# Substitutions in a minibinder against Pasteurellaceae thiamine kinase

Target, thiamine kinase from Pasteurellaceae: MLIQKLEHYFGQAVKFVTDFANQTACSSIIELENGERYVVHQQSERAKRLGINYQLELQILIKISPLHFMPKVVFHNEDYLILSYIQGSPPQRYNAILLKKLAEMIAKLHLFDVQEAVIFISEFAKIDPKLDIIERCYFLNQQLSDSNQFAVELSLLKPIQPFTQCICHHDLHLGNVIQNEDRVFLIDWEYAAISDPALEIALFFKHNDLTDEQKRFFLSHYFRLTQFDQRAFEKKIAEYDPAISLLNKLWYELS

Starting minibinder: MPNLSPEEREFRRLIEELRELMSPDNFSDLLMLLAMNPHDVEDLEDWLEETFGPGEAAIKAIGYALAEELREEPEQMARVAKSEFQ

This is the structural model for those sequences.
């Protein structure tokens, strides 16, 4: 069904590339007869149960396109989103050059003017672009066959006042970084949302095996560029730890 | 500085020269870089080329001399940078 629609759109044969498959969503790399590659995100029932909305990814990618470090939107409808394939390879480790470039890219993302995007996405596209991590945990818990397994831990989560609101990627790891010569790109924006930059950094640190030295190096560059109050921001990072731990358990159970 | 070997004193001297020539931010970044992974000397060399241009050849020359000392005894020299400058 999907492959036939893709072959119709492109006017040539399509095949799936050997799987870099996102284990939490229906995302695939395709290759055309002519050798061109694209990324396809399918708005499946599984993606919906995981709380992934590719229409939101579409709107965010359109708004942040002036930053020039994400995939381009090629085609979209209500069932799937087709993105450009970024040539290059994931880096093997977090060295100083990569940490500096990521801090610069993420700082630019977090400083990107979000107000017009929030209004457009909510009012005209009719999508709630905002992430509340506790609401996300409640949503994912309702998708479990046993919604009582985590009920106590979930009830113990306390509301967190965000440091601020900005556009966040929310899935930063080496597999979502593409390096090509001296350029660095971020891919897989399917978890992107209007959210707290402190949550973005908390997730980044939680999901990557960074040493304390690597974290300090990243943060020094990040705070020079954003000018956020470091003490207040780092306190906010720590506040997210219980919610992130529960989010990871829920995600694991639904994967 | 008591108990530094001649090699350790030379490494410290090179860092002192770089402190005089670099901005405070770049010097802070150098010290953090030496602490992150002293065995990855190419990371230091790449950082030097990315950070300093043609008009800063003296900084790069001293930085490459520092990289050579680091390459020979990575753990020892990283400890010198940490103890003497942090």
């Amino acid at each position: 069904m999907l492959i036939q629609k893709l072959e119709h759109y492109f006017g040539q044969a399509v095949k799936f590339v050997t799987d870099f498959a996102n284990q939490t969503a229906c995302s695939s790399i395709i290759e055309l007869e002519n050798g061109e590659r694209y990324v396809v995100h399918q708005q499946s029932e599984r993606a919906k149960r995981l709380g992934i909305n590719y229409q939101l990814e579409l709107q965010i990618l359109i708004k942040i396109s002036p930053l020039h470090f994400m995939p381009k939107v090629v085609f979209h409808n209500e069932d799937y989103l087709i993105l450009s394939y970024i040539q290059g390879s994931p880096p093997q480790r977090y060295n100083a050059i990569l940490l500096k470039k990521l801090a610069e890219m993420i700082a630019k993302l977090h400083l990107f003017d979000v107000q017009e995007a929030v209004i457009f996405i909510s009012e005209f596209a009719k999508i709630d672009p905002k992430l509340d991590i506790i609401e996300r945990c409640y949503f994912l818990n309702q998708q479990l066959s046993d919604s009582n397994q985590f009920a106590v831990e979930l009830s113990l989560l306390k509301p967190i006042q965000p440091f601020t609101q900005c556009i966040c990627h929310h899935d930063l790891h080496l597999g979502n970084v593409i390096q090509n010569e001296d350029r660095v790109f971020l891919i897989d924006w399917e978890y992107a949302a209007i959210s707290d930059p402190a949550l973005e950094i908390a997730l980044f640190f939680k999901h990557n095996d960074l040493t304390d030295e690597q974290k300090r190096f990243f943060l020094s560059h990040y705070f020079r560029l954003t000018q956020f109050d470091q003490r207040a921001f780092e306190k906010k990072i720590a506040e997210y730890d219980p919610a992130i731990s529960l989010l990871n358990k829920l995600w694991y159970e639904l994967s | 500085m008591p108990n530094l070997s001649p090699e350790e004193r030379e490494f410290r001297r090179l860092i002192e020269e770089l402190r005089e020539l670099m901005s405070p931010d770049n010097f802070s970044d150098l010290l953090m870089l030496l602490a992150m992974n002293p065995h990855d000397v190419e990371d230091l060399e790449d950082w030097l080329e990315e950070t300093f241009g043609p008009g800063e050849a003296a900084i790069k020359a001293i930085g490459y001399a520092l990289a050579e000392e680091l390459r020979e005894e990575p753990e020892q020299m990283a400890r010198v940078a940490k103890s003497e400058f942090q």

Every structure and every effect described here came from computational prediction, not measurement.

## D29N/M32Q

D29N/M32Q made predicted affinity much lower, and no reliable binding pose emerged. In binder helix 2, Asp29 had formed a salt bridge with target Arg224, while Met32 lay against target Phe217 and Ser220. Removing a charge and making a hydrophobic contact polar could each have contributed.

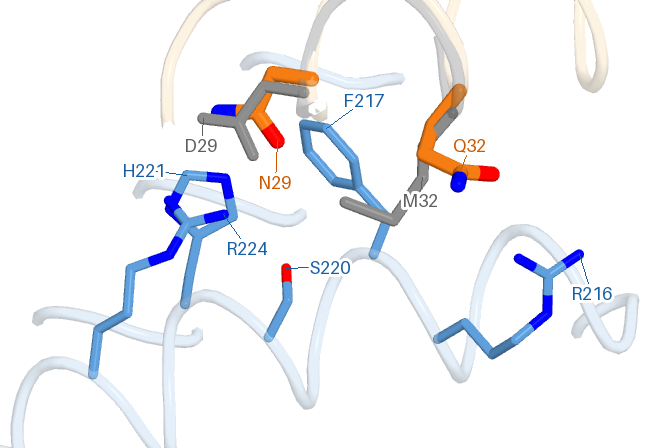
D29N/M32Q overlaid on the parent pose near target Phe217, Ser220 and Arg224, with old side chains gray, new ones orange and target residues blue. Only one of the repeated predictions is pictured each time, with dashes for its possible hydrogen bonds; the text goes by what most predictions agree on, which may be fewer bonds.

## S23T/A35V

Predicted affinity was higher with S23T/A35V, which became the parent sequence. Binder loop position 23 had no consistent target contact in either form, and valine at 35 in helix 2 only grazed target Glu213, as alanine had. Elsewhere, binder Lys82 gained a salt bridge to Glu213, while binder Glu50 loosened from target Ile97. The new charge pair may have helped, but neither substitution could be credited alone.

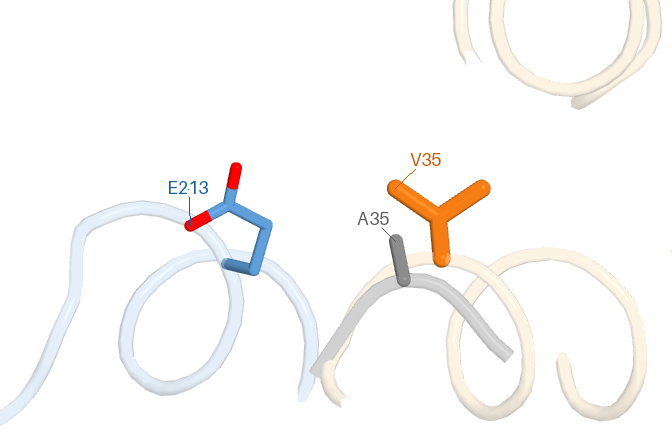
A35V beside target Glu213.

## M32V/L33W

With M32V/L33W, predicted affinity was far lower and the binder's placement became uncertain. In helix 2 of the parent, Met32 spanned target Arg216, Phe217 and Ser220, and Leu33 rested on target Ala96. Valine may have been too short for the first site, or tryptophan too bulky for the second.

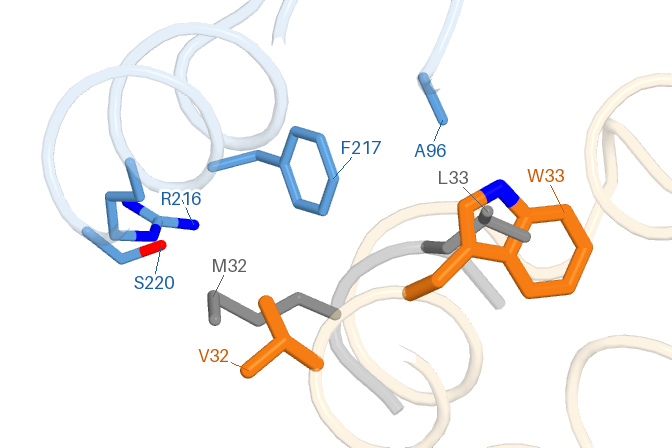
M32V/L33W with target Ala96, Arg216, Phe217 and Ser220.

## D25N/M32R/D40E/D43T

This candidate had much lower predicted affinity and no dependable pose. Binder Asp25 in helix 2 and Asp40 in the following loop had paired with target Arg224 and Arg93, respectively. Asp43 in helix 3 had touched target Asn95 and Ala96, hydrogen-bonding to the latter's backbone. Besides altering all three, the candidate put a positive charge at 32, where methionine had met target Arg216, so several causes were plausible.

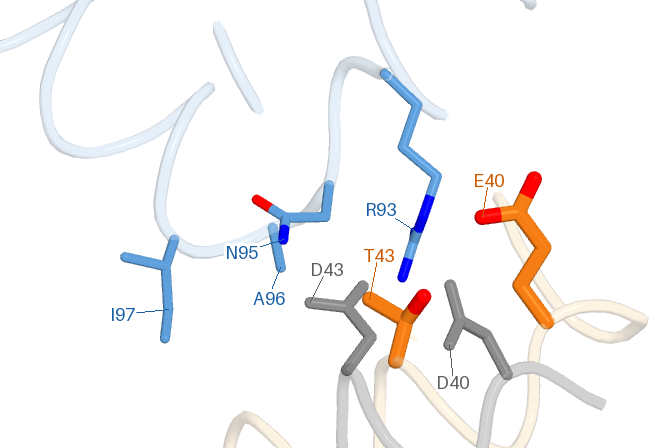
D40E/D43T overlaid on the parent pose near target Arg93, Asn95 and Ala96.

## E84M

E84M alone left predicted affinity sharply lower. Neither side chain at this helix 5 position contacted the target consistently. Binder Asp29 gained contacts with target Phe217 and His221, but binder Met32 lost target Arg216, Met36 lost target Leu99, and the Lys82 salt bridge disappeared. The effect seemed indirect, and local contacts did not explain it.

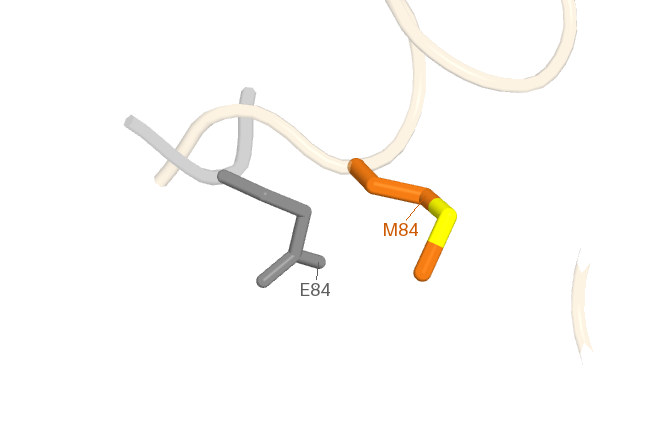
E84M, with no target residue near enough to draw.

## D29W/D43L

Predicted affinity was far lower for D29W/D43L, with no convincing complex. Tryptophan could not replace the binder's helix 2 salt bridge to target Arg224, nor could leucine's side chain supply the helix 3 hydrogen bond to target Ala96. Hydrophobic bulk apparently suited at least one of these polar sites poorly.

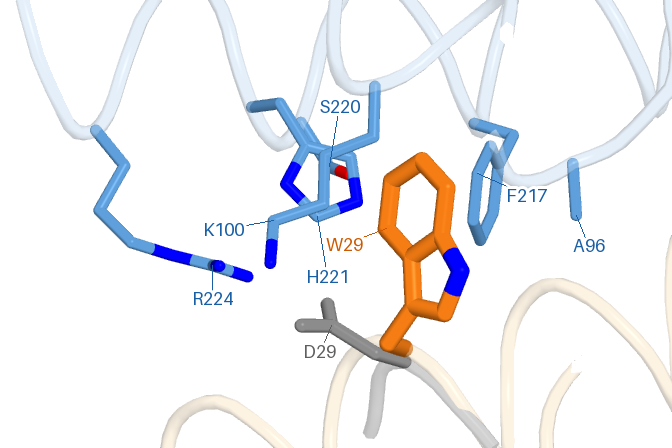
D29W overlaid on the parent pose near target Phe217, His221 and Arg224.

## D25E/M32E/D43N/E50R

These substitutions gave much lower predicted affinity and an unresolved pose. Glutamate kept the charge facing target Arg224 at binder position 25 but changed its reach, and at 32 it put an acid where methionine had covered target Phe217. In helix 3, Asn43 neutralized the hydrogen-bond partner of target Ala96, and Arg50 reversed a charge that had only brushed target Ile97. Their individual effects could not be separated.

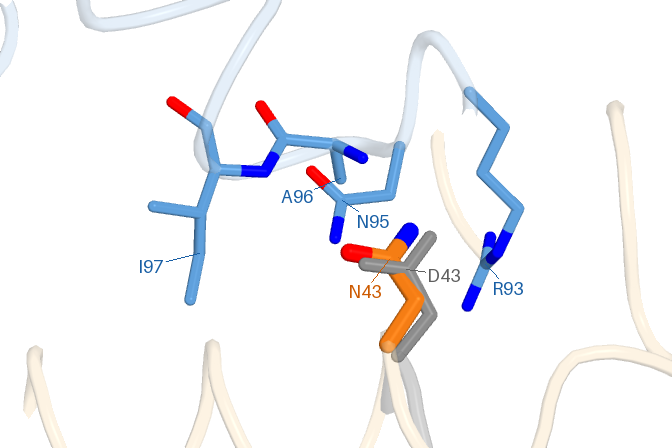
D43N overlaid on the parent pose near target Asn95 and Ala96.

## L18A/M22I/V35A/E72R

A large drop to lower predicted affinity followed L18A/M22I/V35A/E72R. Binder positions 18 (helix 1), 22 (loop) and 72 (helix 4) had no stable target contacts before or after, and position 35 still skimmed target Glu213. Binder Glu50 regained target Ile97, but Met36 lost target Leu99, Asp43 lost its packing against target Ala96, and the Lys82 salt bridge broke. Altered packing within the binder may have shifted its binding face.

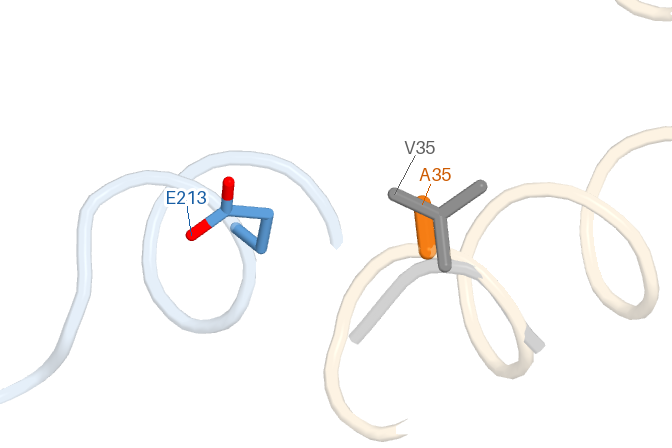
V35A beside target Glu213.

## L33V

L33V gave higher predicted affinity and was carried forward. Where leucine had touched target Ala96, valine at this helix 2 position met target Phe217. Binder Asp29 also settled against Phe217, and Glu50 returned to target Ile97. The smaller hydrophobic side chain probably let the helix sit more snugly on the aromatic ring.

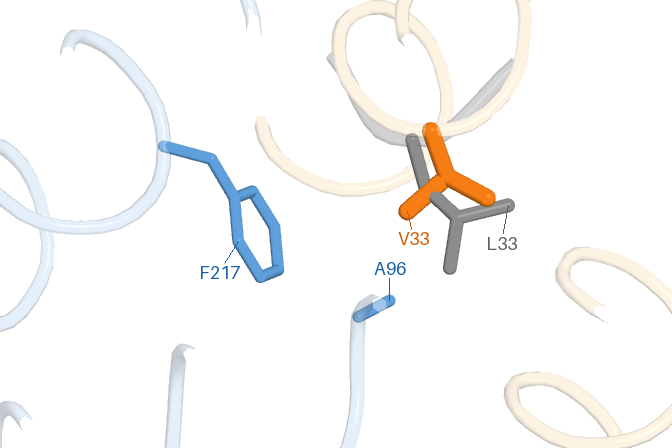
L33V with target Ala96 and Phe217.

## E20P/F27Y/M36L/E84M

Predicted affinity was higher for this candidate, which became the parent sequence. In helix 2, Leu36 kept methionine's contacts with target Ala96, Leu99, Glu213, Gln214 and Phe217, consistent with a site suited to a medium aliphatic side chain. Binder positions 20 (helix 1), 27 (helix 2) and 84 (helix 5) still had no lasting target contact, but Phe85 newly rested on target Arg216. No single substitution could claim the gain. E84M, harmful alone earlier, was either tolerated or outweighed here.

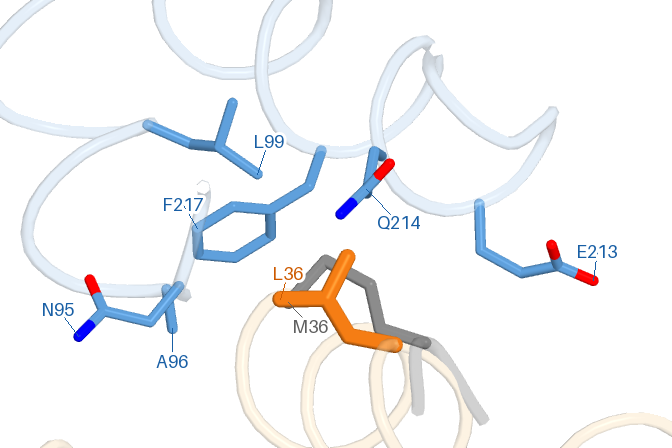
M36L among target Ala96, Leu99, Glu213, Gln214 and Phe217.

## D29Y/N37T

D29Y/N37T had far lower predicted affinity and could not be placed reliably. Binder Asp29 had both touched target Phe217 and paired with Arg224, whereas loop residue Asn37 only grazed target Tyr94, Asn95 and Gln214. Tyrosine's lack of charge was a likely cause, though threonine's part remained unknown.

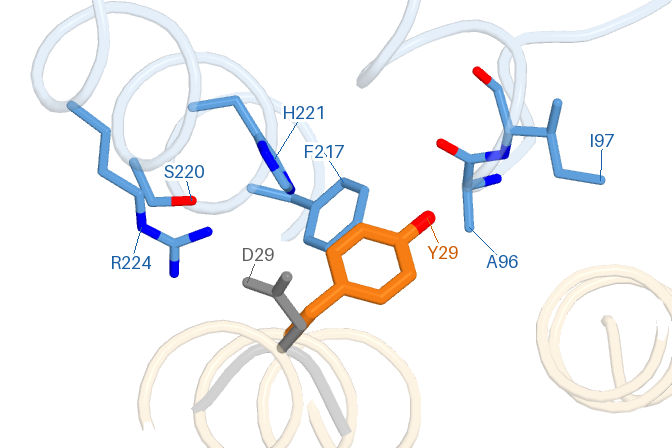
D29Y overlaid on the parent pose near target Phe217 and Arg224.

## D25T/L36F/E50D/F85V

Much lower predicted affinity came with these substitutions, and no trustworthy pose remained. Threonine removed binder Asp25's charge opposite target Arg224, and phenylalanine put a rigid ring in the enclosed Leu36 site. Binder positions 50 and 85, which had touched target Ile97 and Arg216 respectively, both became shorter. Lost charge, crowding and reduced reach were all possible causes.

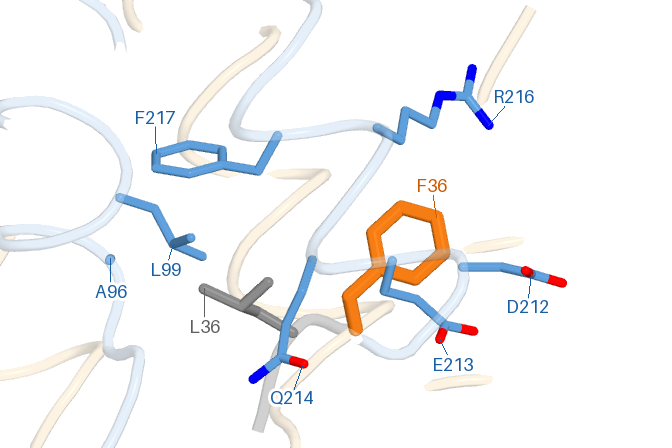
L36F overlaid on the parent pose among target Ala96, Leu99, Glu213, Gln214 and Phe217.

## N37D/F85L

Predicted affinity was essentially unchanged by N37D/F85L, and the parent sequence was kept. Binder Asp37 brushed target Arg93 in place of asparagine's light contacts, without forming a salt bridge. Leu85 still lay against target Arg216, suggesting that this contact did not need a ring, although binder Leu36 lost target Phe217.

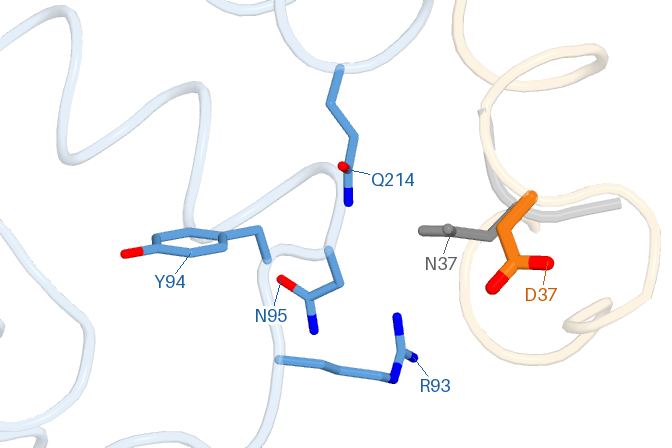
N37D near target Arg93, Tyr94, Asn95 and Gln214.

## V35A/L36Y/W47F/F85L

For this candidate, predicted affinity was far lower and the pose was poorly defined. Smaller side chains replaced binder Val35, which by then rested on target Glu213, and Trp47 in helix 3, which met target Ala96. Tyrosine brought a ring and a hydroxyl to the Leu36 site and may have crowded it. F85L, tolerated in the previous candidate, was a less likely cause.

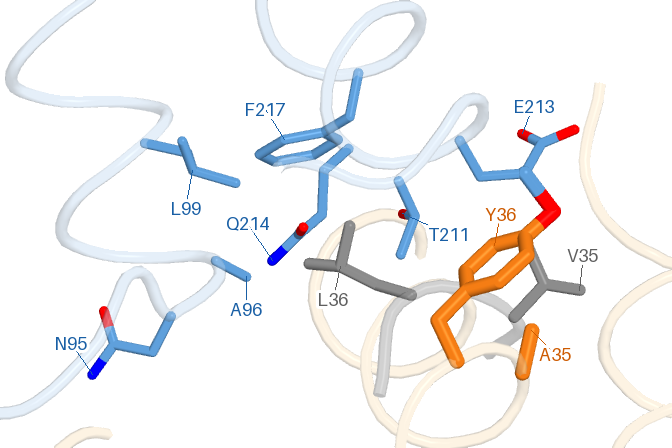
V35A/L36Y near target Ala96, Leu99, Glu213 and Phe217.

## D29N

On its own, D29N made predicted affinity much lower and left no credible pose. Binder Asp29 had touched target Phe217 and formed a salt bridge with Arg224. Asparagine is nearly the same size but neutral, so the charge appeared to be what mattered. That also fitted the earlier losses with asparagine, tryptophan and tyrosine here.

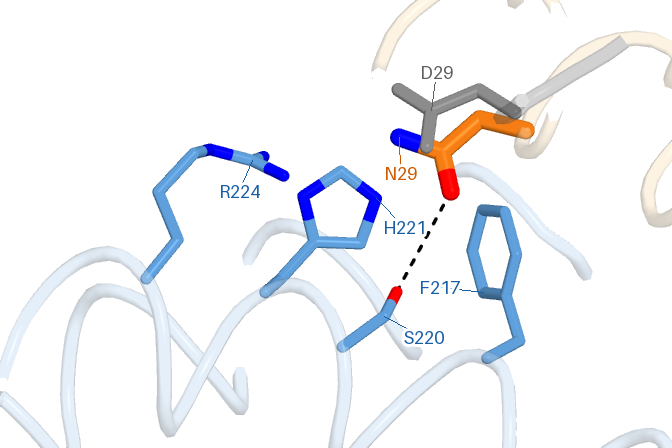
D29N with target Phe217, Ser220, His221 and Arg224.

## V35E/N37K

Predicted affinity was again far lower with V35E/N37K, and the binding mode was uncertain. Glutamate put a negative charge where binder Val35 had touched target Glu213. Lysine replaced the lightly engaged loop residue Asn37, not far from target Arg93. Like-charge repulsion was plausible at either site.

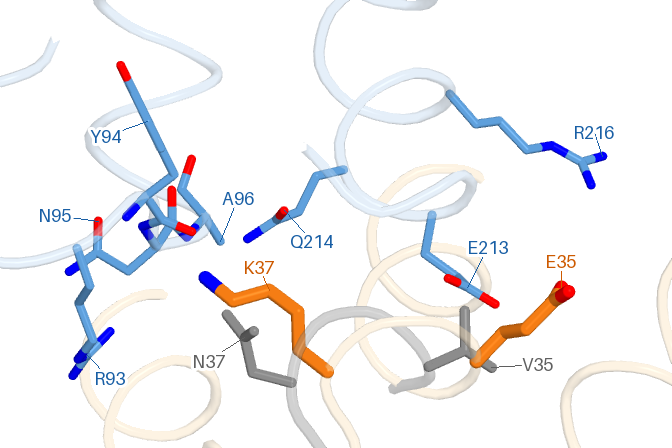
V35E/N37K overlaid on the parent pose near target Arg93, Asn95, Glu213 and Gln214.

## The best design and what the target favored

The best design carried S23T/A35V, L33V and E20P/F27Y/M36L/E84M. Its predicted affinity was far higher than the starting binder's, and its interface was modelled with confidence.

Final sequence: MPNLSPEEREFRRLIEELRPLMTPDNYSDLLMVLVLNPHDVEDLEDWLEETFGPGEAAIKAIGYALAEELREEPEQMARVAKSMFQ

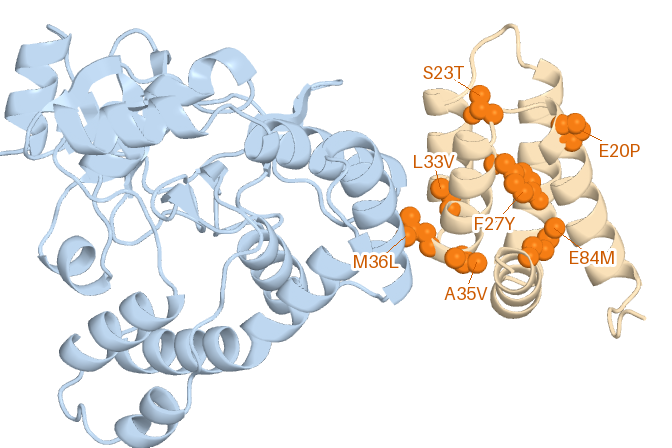
The final complex, with the target pale blue, the binder pale orange and side chains that differ from the start as orange spheres.

The predictions favored a hydrophobic center on binder helix 2: Met32 across target Arg216, Phe217 and Ser220, a small Val33 against Ala96 and Phe217, and leucine or methionine at 36 reaching Leu99. Every candidate that replaced Met32 or put an aromatic ring at 33 or 36 had much lower predicted affinity, though each carried other substitutions.

Around that center, the predictions favored complementary charges: binder Asp25 and Asp29 against target Arg224, Asp40 against Arg93, and Lys82 against Glu213. The evidence was clearest for keeping the charge of Asp29. Binder Asp43 hydrogen-bonded to the target's Ala96 backbone, while Val35, Trp47, Glu50 and Phe85 added packing, with leucine apparently acceptable at 85. The predictions argued against neutralizing the interface aspartates, placing like charges near target Glu213 or Arg93, and assuming that positions away from the interface were free to change.